The starting design was a 69-residue minibinder with three helices and a long loop between the second and third. It was set against a bacterial Pleckstrin homology domain-containing protein from Aurantimicrobium. The complexes described here were all modeled, and every binding outcome was predicted from them, not measured.

Target sequence: MPVVTLTNSTLHVEMSFWERVGSLSSNISIPLTSVVHATDDPTFIRHGLGFRVGGTGMPGFIAEGHFRKNGNRIFANWRRGEQVIVIELQGQKWDKLAIGCTDAKALATEINTAIAGLANN

Starting binder sequence: EEEKIYKKIDKLYDELEELLEKGKDPKKIIKIFKKFEKEAKKKFGVDVSFDISEEELEKLLEKIKKENQ

Predicted structure:
């Protein structure tokens, strides 16, 4: 399962070897100034990803890779049984990240709080 | 039964990891992915897709090496 962390005003998505191979991506680092918001959206894997252009898929069970929907570039790394956090970005290679995690609500709160802290500086 | 397909995917990854350590050609890795897709459909009736080209795999493996330095 990918690990989402916040360090030095940077959002990190750290993935195992096979999570990187299966999704066709190295680890991801995004400045928090480029993060618009995060949500816990349990329907996003079924309805939000669009067309997979590369990576690994098994409908209902695995969504890993590069997706395109309505001109948006979307990265996903999720397996059934995981919650999903959706992270909206600006000015980056990706428009959205959809990442499997253990507690999407807590993680979304942590990310959105960190973003709000930047705006007050 | 969903649990069985995940265990087979994990075994596939173990096999592929051994081949990569021996320096096997990325073409052979891709062939093994495609063989697994056929068997998953035939034996379990599931659609598993590995949409990974040889070129993408080679470039990604180089990036992963740099991340480990």

The binder's first helix reached from the target's Met58 and Phe61 to Trp18. Its long loop ran beside a target strand, making backbone hydrogen bonds with Gly55 and Gly57. Its third helix covered the target's helical Phe17, Arg20 and Val21 and the loop from Leu24 to Asn27. Each variant was built on the current lead, initially this design, and compared with it.

The first variant combined P26A and D51P. The binder's Pro26, in the second helix, had no lasting target contact, while loop residue Asp51 formed a salt bridge with the target's Arg52 and a backbone hydrogen bond with Gly55. With these mutations, the complex was predicted to form far less readily. No reliable binding arrangement emerged. Proline has neither a charge nor a backbone NH, so D51P was the likelier cause, though it was not tested alone.

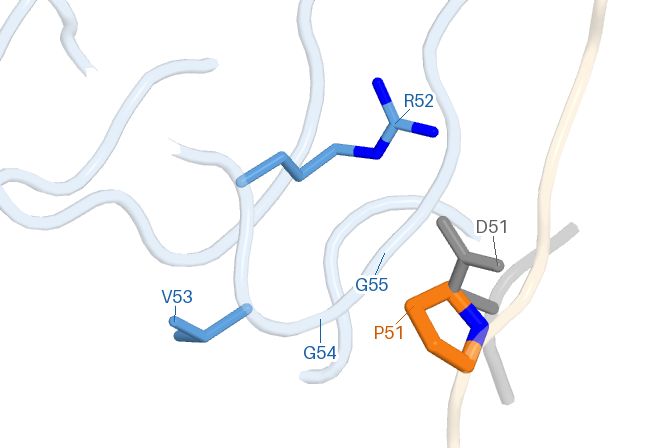
D51P beside the target's Arg52, Val53, Gly54 and Gly55, with the old side chain gray, the new one orange and target residues blue. These views use one predicted model apiece and draw its polar contacts as dashes; the text follows the consensus of the predictions, so the two can differ.

E67N altered a third-helix glutamate that made a salt bridge with the target's Arg20, rested against Ser26 and Asn27, and hydrogen-bonded to the Asn27 backbone. It yielded a much looser predicted binder, which could not be placed with confidence. Asparagine is shorter and neutral, suggesting that this site needed glutamate's reach, its charge or both.

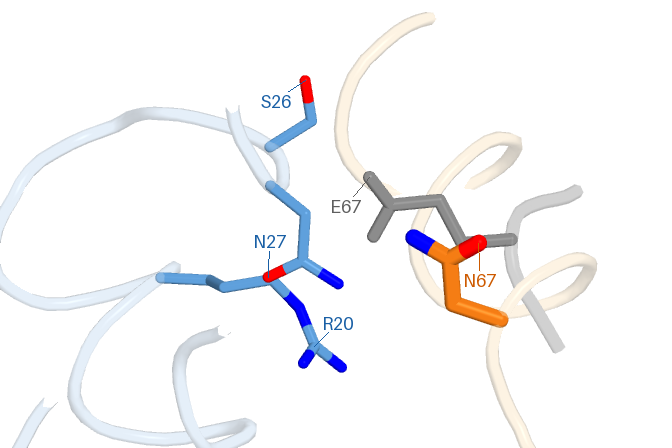
E67N with the target's Arg20, Ser26 and Asn27.

Next came I5Y, D10N and L60R. In the binder's first helix, Ile5 touched the target's Met58 and Asp10 grazed Arg79; in the third, Leu60 lay against Val21, Leu24 and Ser25. Due to these mutations, the modeled interaction was severely undermined, and its geometry became uncertain. Pushing a charged arginine into a largely nonpolar patch was a plausible cause, but the other mutations may have contributed.

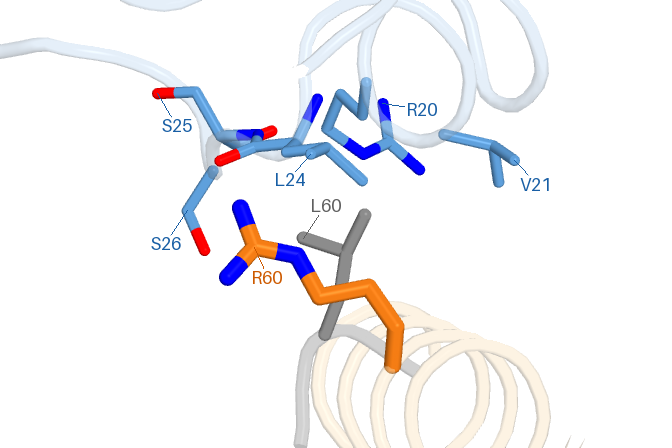
L60R among the target's Arg20, Val21, Leu24, Ser25 and Ser26.

E17D, K24L and S49F followed. The binder's Glu17, in the first helix, brushed the target's Trp18. Of the two loop residues, Lys24 made no steady contact and Ser49 shared a backbone hydrogen bond with the target's Gly57. The complex was predicted to form more readily, and this variant became the current lead. Asp17 hydrogen-bonded to Trp18, Leu24 met the target's Phe17 and Trp18, and Phe49 kept the backbone bond while lying against Arg52, Gly57 and Pro59. First-helix contacts around the target's Met58 and Phe61 also rearranged. Better coverage of the aromatic rings may have helped, but no single mutation could be credited.

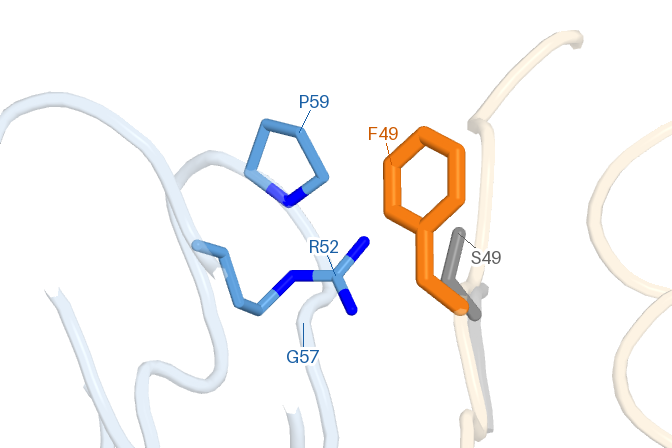
S49F beside the target's Arg52, Gly57 and Pro59.

D17E and I52F changed the binder's Asp17, bonded to the target's Trp18, and loop residue Ile52, which touched Leu24. The pair yielded a far looser binder in the prediction. Glu17 kept the hydrogen bond, and Phe52 contacted the target's Leu24 and Gly55. The contacts did not explain the loss, although a rigid ring may have fitted poorly there.

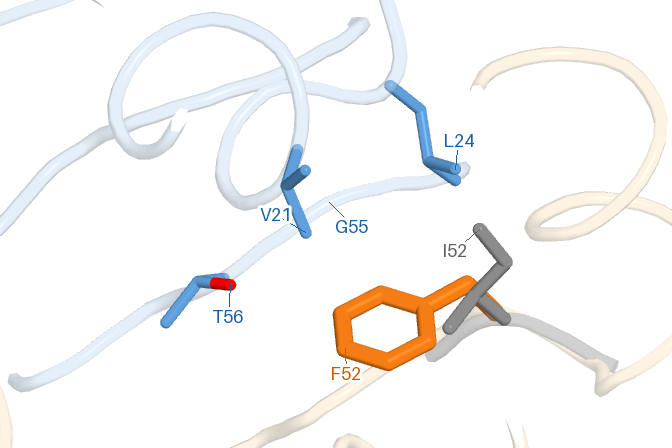
I52F with the target's Val21, Leu24, Gly55 and Thr56.

L20K and I64M approached the target's helix from two sides. The binder's Leu20, in the first helix, touched Phe17 and Trp18, and Ile64, in the third, touched Phe17 and Arg20. Due to this pair, the computed interaction was reinforced, and both mutations were carried forward. The new residues kept the same partners, and the binder's Leu57 now reached Val21. Flexible methionine may have settled better than branched isoleucine, while lysine's hydrocarbon stem could still lie against the rings.

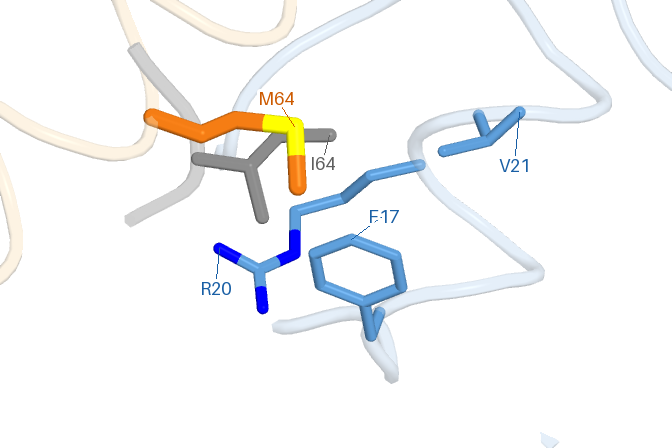
I64M beside the target's Phe17, Arg20 and Val21.

L61V and M64Q both fell in the third helix, where Leu61 contacted the target's Phe17 and Met64 contacted Phe17 and Arg20. This complex was expected to form much less readily. Val61 scarcely reached Phe17; Gln64 still touched it and hydrogen-bonded to Arg20, while the binder's Leu60 lost Ser25. The new bond apparently did not make up for thinner nonpolar coverage.

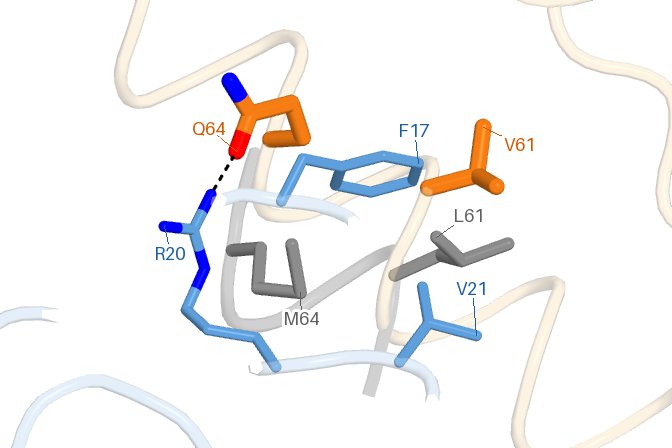
M64Q and L61V with the target's Phe17, Arg20 and Val21.

The next variant carried L16W, F49L and L60F. The binder's first-helix Leu16 touched the target's Trp18, Phe49 lay on Arg52 and Pro59 while bonding to the Gly57 backbone, and Leu60 met Val21, Leu24 and Ser25. Together they yielded a far looser predicted binder, with no trustworthy placement on the target. Large rings at positions 16 and 60 may have crowded spaces suited to leucine.

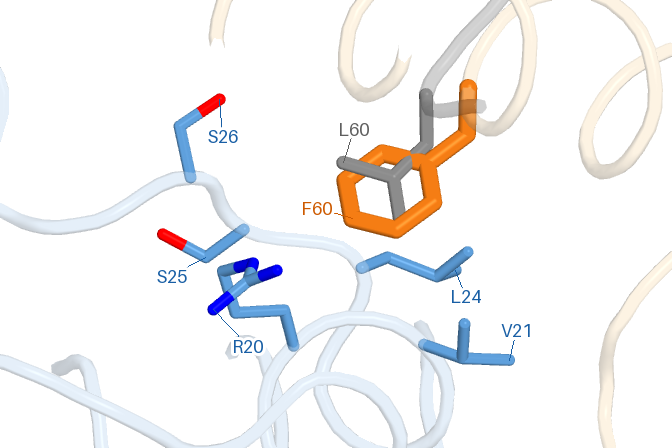
L60F among the target's Arg20, Val21, Leu24, Ser25 and Ser26.

F50I replaced a loop residue that only skimmed the target's Gly55 and Thr56. The modeled interaction was essentially undisturbed, and the current lead stayed. Ile50 rested on Thr56, with small contact shifts elsewhere. Either hydrophobic side chain seemed adequate here.

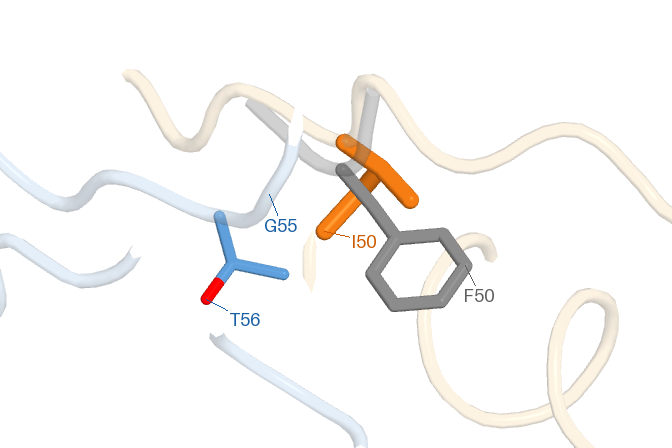
F50I beside the target's Gly55 and Thr56.

Y6E and L24V changed the binder's first-helix Tyr6, which lay against the target's Phe61 and Arg80, and Leu24, which touched Phe17. The complex was predicted to form more readily, making this the current lead. Glu6 kept the Phe61 contact and formed a salt bridge with Arg80, while Val24 stayed on Phe17. Charge pairing was one possible reason, and a better fit of the smaller valine was another.

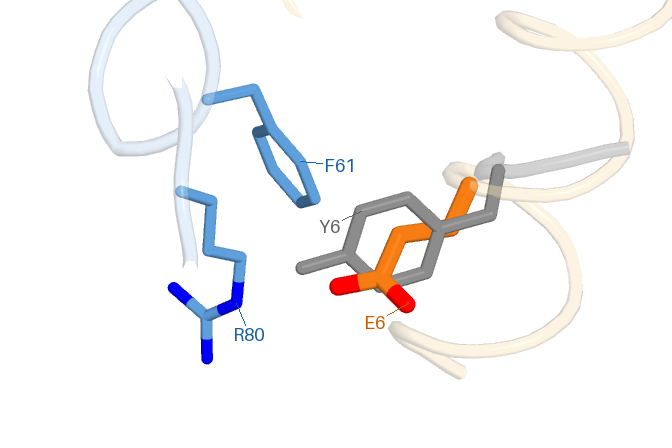
Y6E with the target's Phe61 and Arg80.

E2A, D47W and M64W came together. The binder's Glu2, near the start of the first helix, paired with the target's Arg80; loop residue Asp47 grazed Gly57, Met58 and Pro59; and Met64 lay on Phe17 and Arg20. They yielded a much looser binder in the model. Ala2 touched Phe61 in place of the salt bridge, and Trp47 remained peripheral. Trp64 added a contact with Val21 and a hydrogen bond to Ser26, but the binder's Leu60 lost Val21 and Ser25, and Glu56 lost Leu24. The bulky indole may have levered the third helix away.

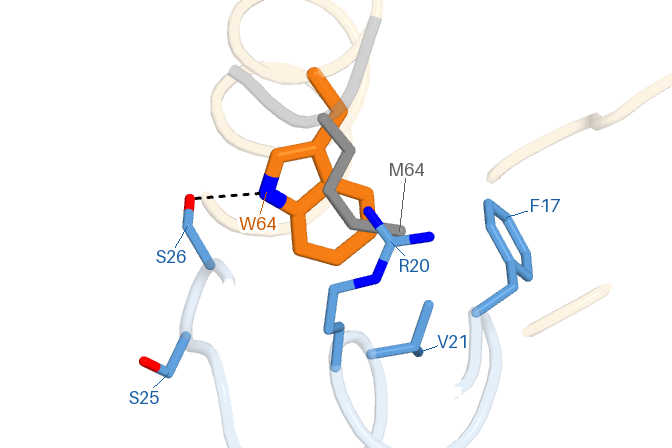
M64W among the target's Phe17, Arg20, Val21, Ser25 and Ser26.

F36V and L60I altered the binder's second-helix Phe36, which touched the target's Met58, and Leu60, on Val21, Leu24 and Ser25. Due to these mutations, the predicted interaction was badly undermined. Val36 no longer reached the target, and Ile60 traded Val21 for Ser26. The binder's Lys63 also left Ser26 and approached the target's like-charged Lys93. Lost hydrophobic contact at either site could have been responsible.

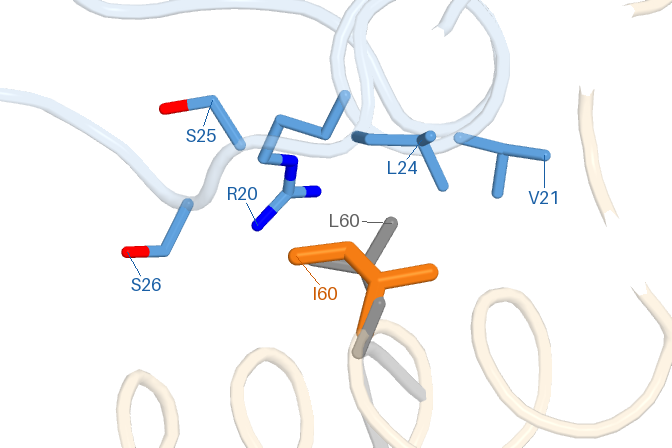
L60I with the target's Arg20, Val21, Leu24, Ser25 and Ser26.

D47P changed the loop aspartate that skirted the target's Gly57, Met58 and Pro59. The complex was expected to form about as readily, and the mutation was not kept. Pro47 leaned on Pro59, but this added contact at the edge of the interface seemed to count for little.

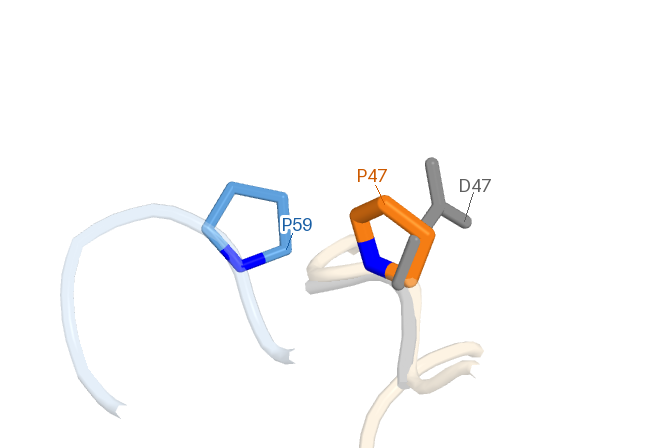
D47P beside the target's Pro59.

E2L and F49N replaced the binder's Glu2, paired with the target's Arg80, and Phe49, which covered Arg52, Gly57 and Pro59. They yielded a binder predicted to be roughly equivalent to the current lead, which was retained. Leu2 lay against Phe61 and Arg80, and Asn49 kept only the backbone hydrogen bond to Gly57. Unless opposing effects canceled, neither the Glu2 charge nor the Phe49 ring was essential.

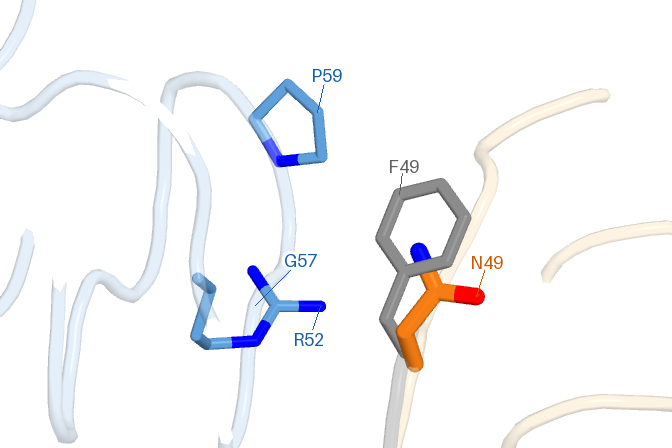
F49N with the target's Arg52, Gly57 and Pro59.

M64A, on its own, trimmed the methionine lying against the target's Phe17 and Arg20. Due to this mutation, the computed interaction was greatly undermined. Ala64 touched only Phe17, while the binder's Leu60 lost Ser25 and Glu67 lost Ser26. Alongside the glutamine and tryptophan variants, this suggested that a medium-sized nonpolar side chain here helped seat the third helix.

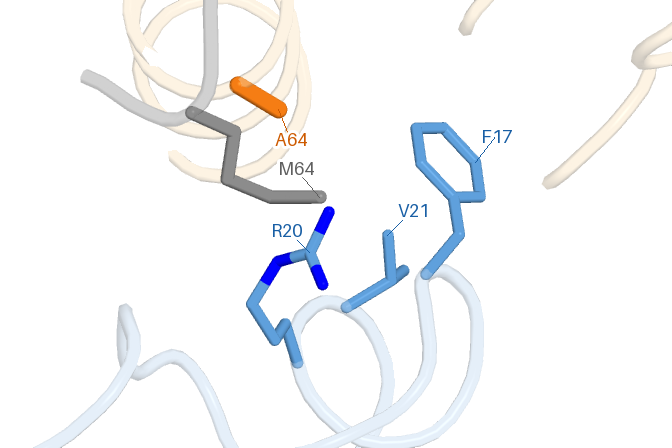
M64A beside the target's Phe17, Arg20 and Val21.

E6Q and L57M changed the binder's Glu6, which touched the target's Phe61 and paired with Arg80, and third-helix Leu57, on Val21. The complex was predicted to form about as readily, so the current lead stood. Gln6 made only glancing contact with Phe61 and Arg80, and Met57 stayed on Val21. This cast doubt on the Glu6 salt bridge as the source of the earlier gain.

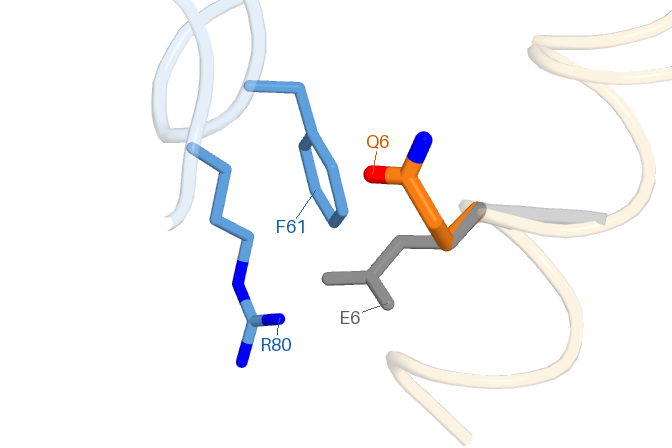
E6Q with the target's Phe61 and Arg80.

N68D changed a residue near the end of the third helix that had no lasting target contact. It yielded a tighter predicted binder, which became the current lead. Asp68 formed a salt bridge with the target's Arg20, and the binder's Glu67 moved a hydrogen bond from Ser26 to Asn27. Because asparagine and aspartate are nearly the same shape, the added negative charge was the likely reason.

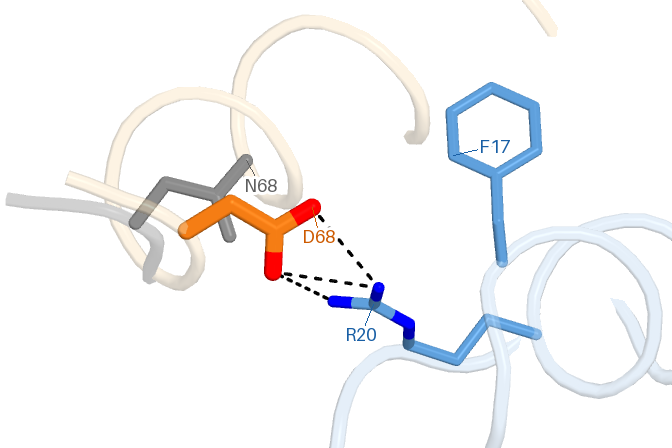
N68D beside the target's Phe17 and Arg20.

I9K and F36W altered the binder's first-helix Ile9, on the target's Met58 and Phe61, and Phe36, also on Met58. Due to the pair, the modeled interaction was severely undermined. Lys9 shifted to the target's Ile62, and Trp36 made no steady contact. The binder's Glu6 also lost its bridge to Arg80, and Tyr13 lost Arg79. Uncovering Met58 probably hurt, as might bringing a positive charge toward those arginines.

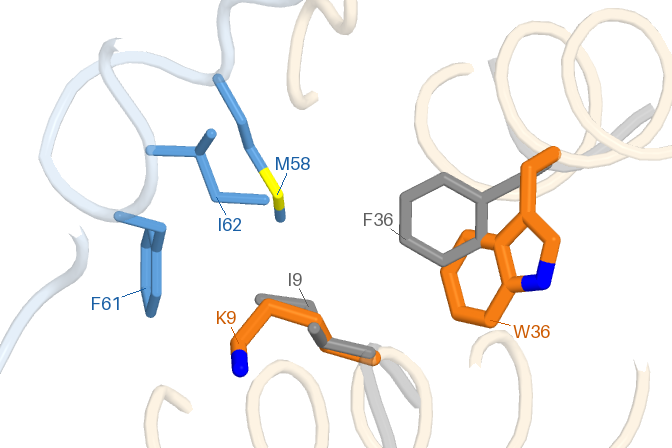
I9K and F36W with the target's Met58, Phe61 and Ile62.

V24F and D47F placed rings at two binder loop positions: Val24, which touched the target's Phe17, and Asp47, which grazed Gly57, Met58 and Pro59. The complex was predicted to form far less readily. Phe24 met both Phe17 and Trp18, while Phe47 hardly engaged the target. These contacts offered no clear explanation for the drop.

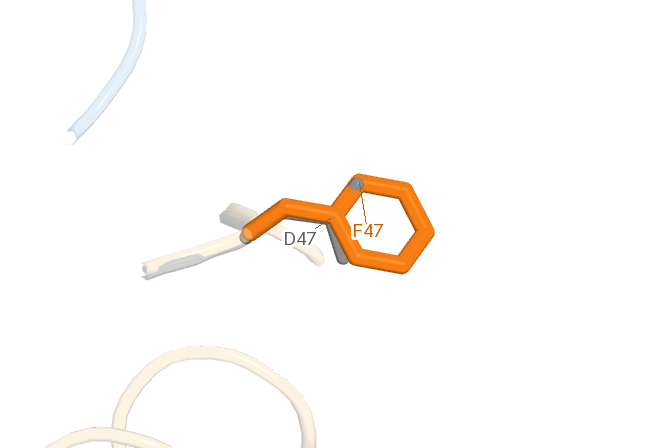
D47F, with no target residue near enough to be drawn.

The best design overall was therefore the N68D variant, which also carried Y6E, E17D, L20K, K24V (by way of leucine), S49F and I64M. It was predicted to bind far better than the starting design, with a confidently modeled interface.

Final binder sequence: EEEKIEKKIDKLYDELDELKEKGVDPKKIIKIFKKFEKEAKKKFGVDVFFDISEEELEKLLEKMKKEDQ

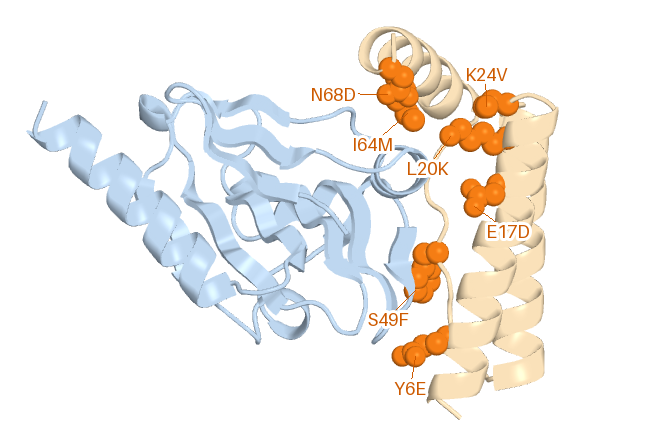
The final complex, with the target pale blue, the binder pale orange and side chains that differ from the start shown as orange spheres.

The predictions favored a binder that covered the target's Phe17, Val21 and Leu24 with medium-sized nonpolar side chains: methionine at binder position 64, leucines at 60 and 61, and isoleucine at 52. They also favored acids at binder positions 67 and 68, facing the target's Arg20. Single mutations supported positions 64, 67 and 68 directly, whereas the evidence for the others came from combinations.

Elsewhere, the favored designs kept the binder's Ile9 and Phe36 over the target's Met58, and Leu16 and Asp17 beside Trp18. They also preserved the loop's backbone bonds from positions 49 and 51 to the target's Gly57 and Gly55, with Asp51 facing Arg52. Binder positions 2, 6, 49, 50 and 57 appeared to allow some choice of side chain, and 47 accepted proline.

The predictions argued against shrinking position 64 or removing the acid at 67. Less directly, they disfavored proline at 51, positive charge at 9 or 60, a polar residue at 64, and large rings at 16, 24, 47, 52, 60 or 64, even where a ring added contacts.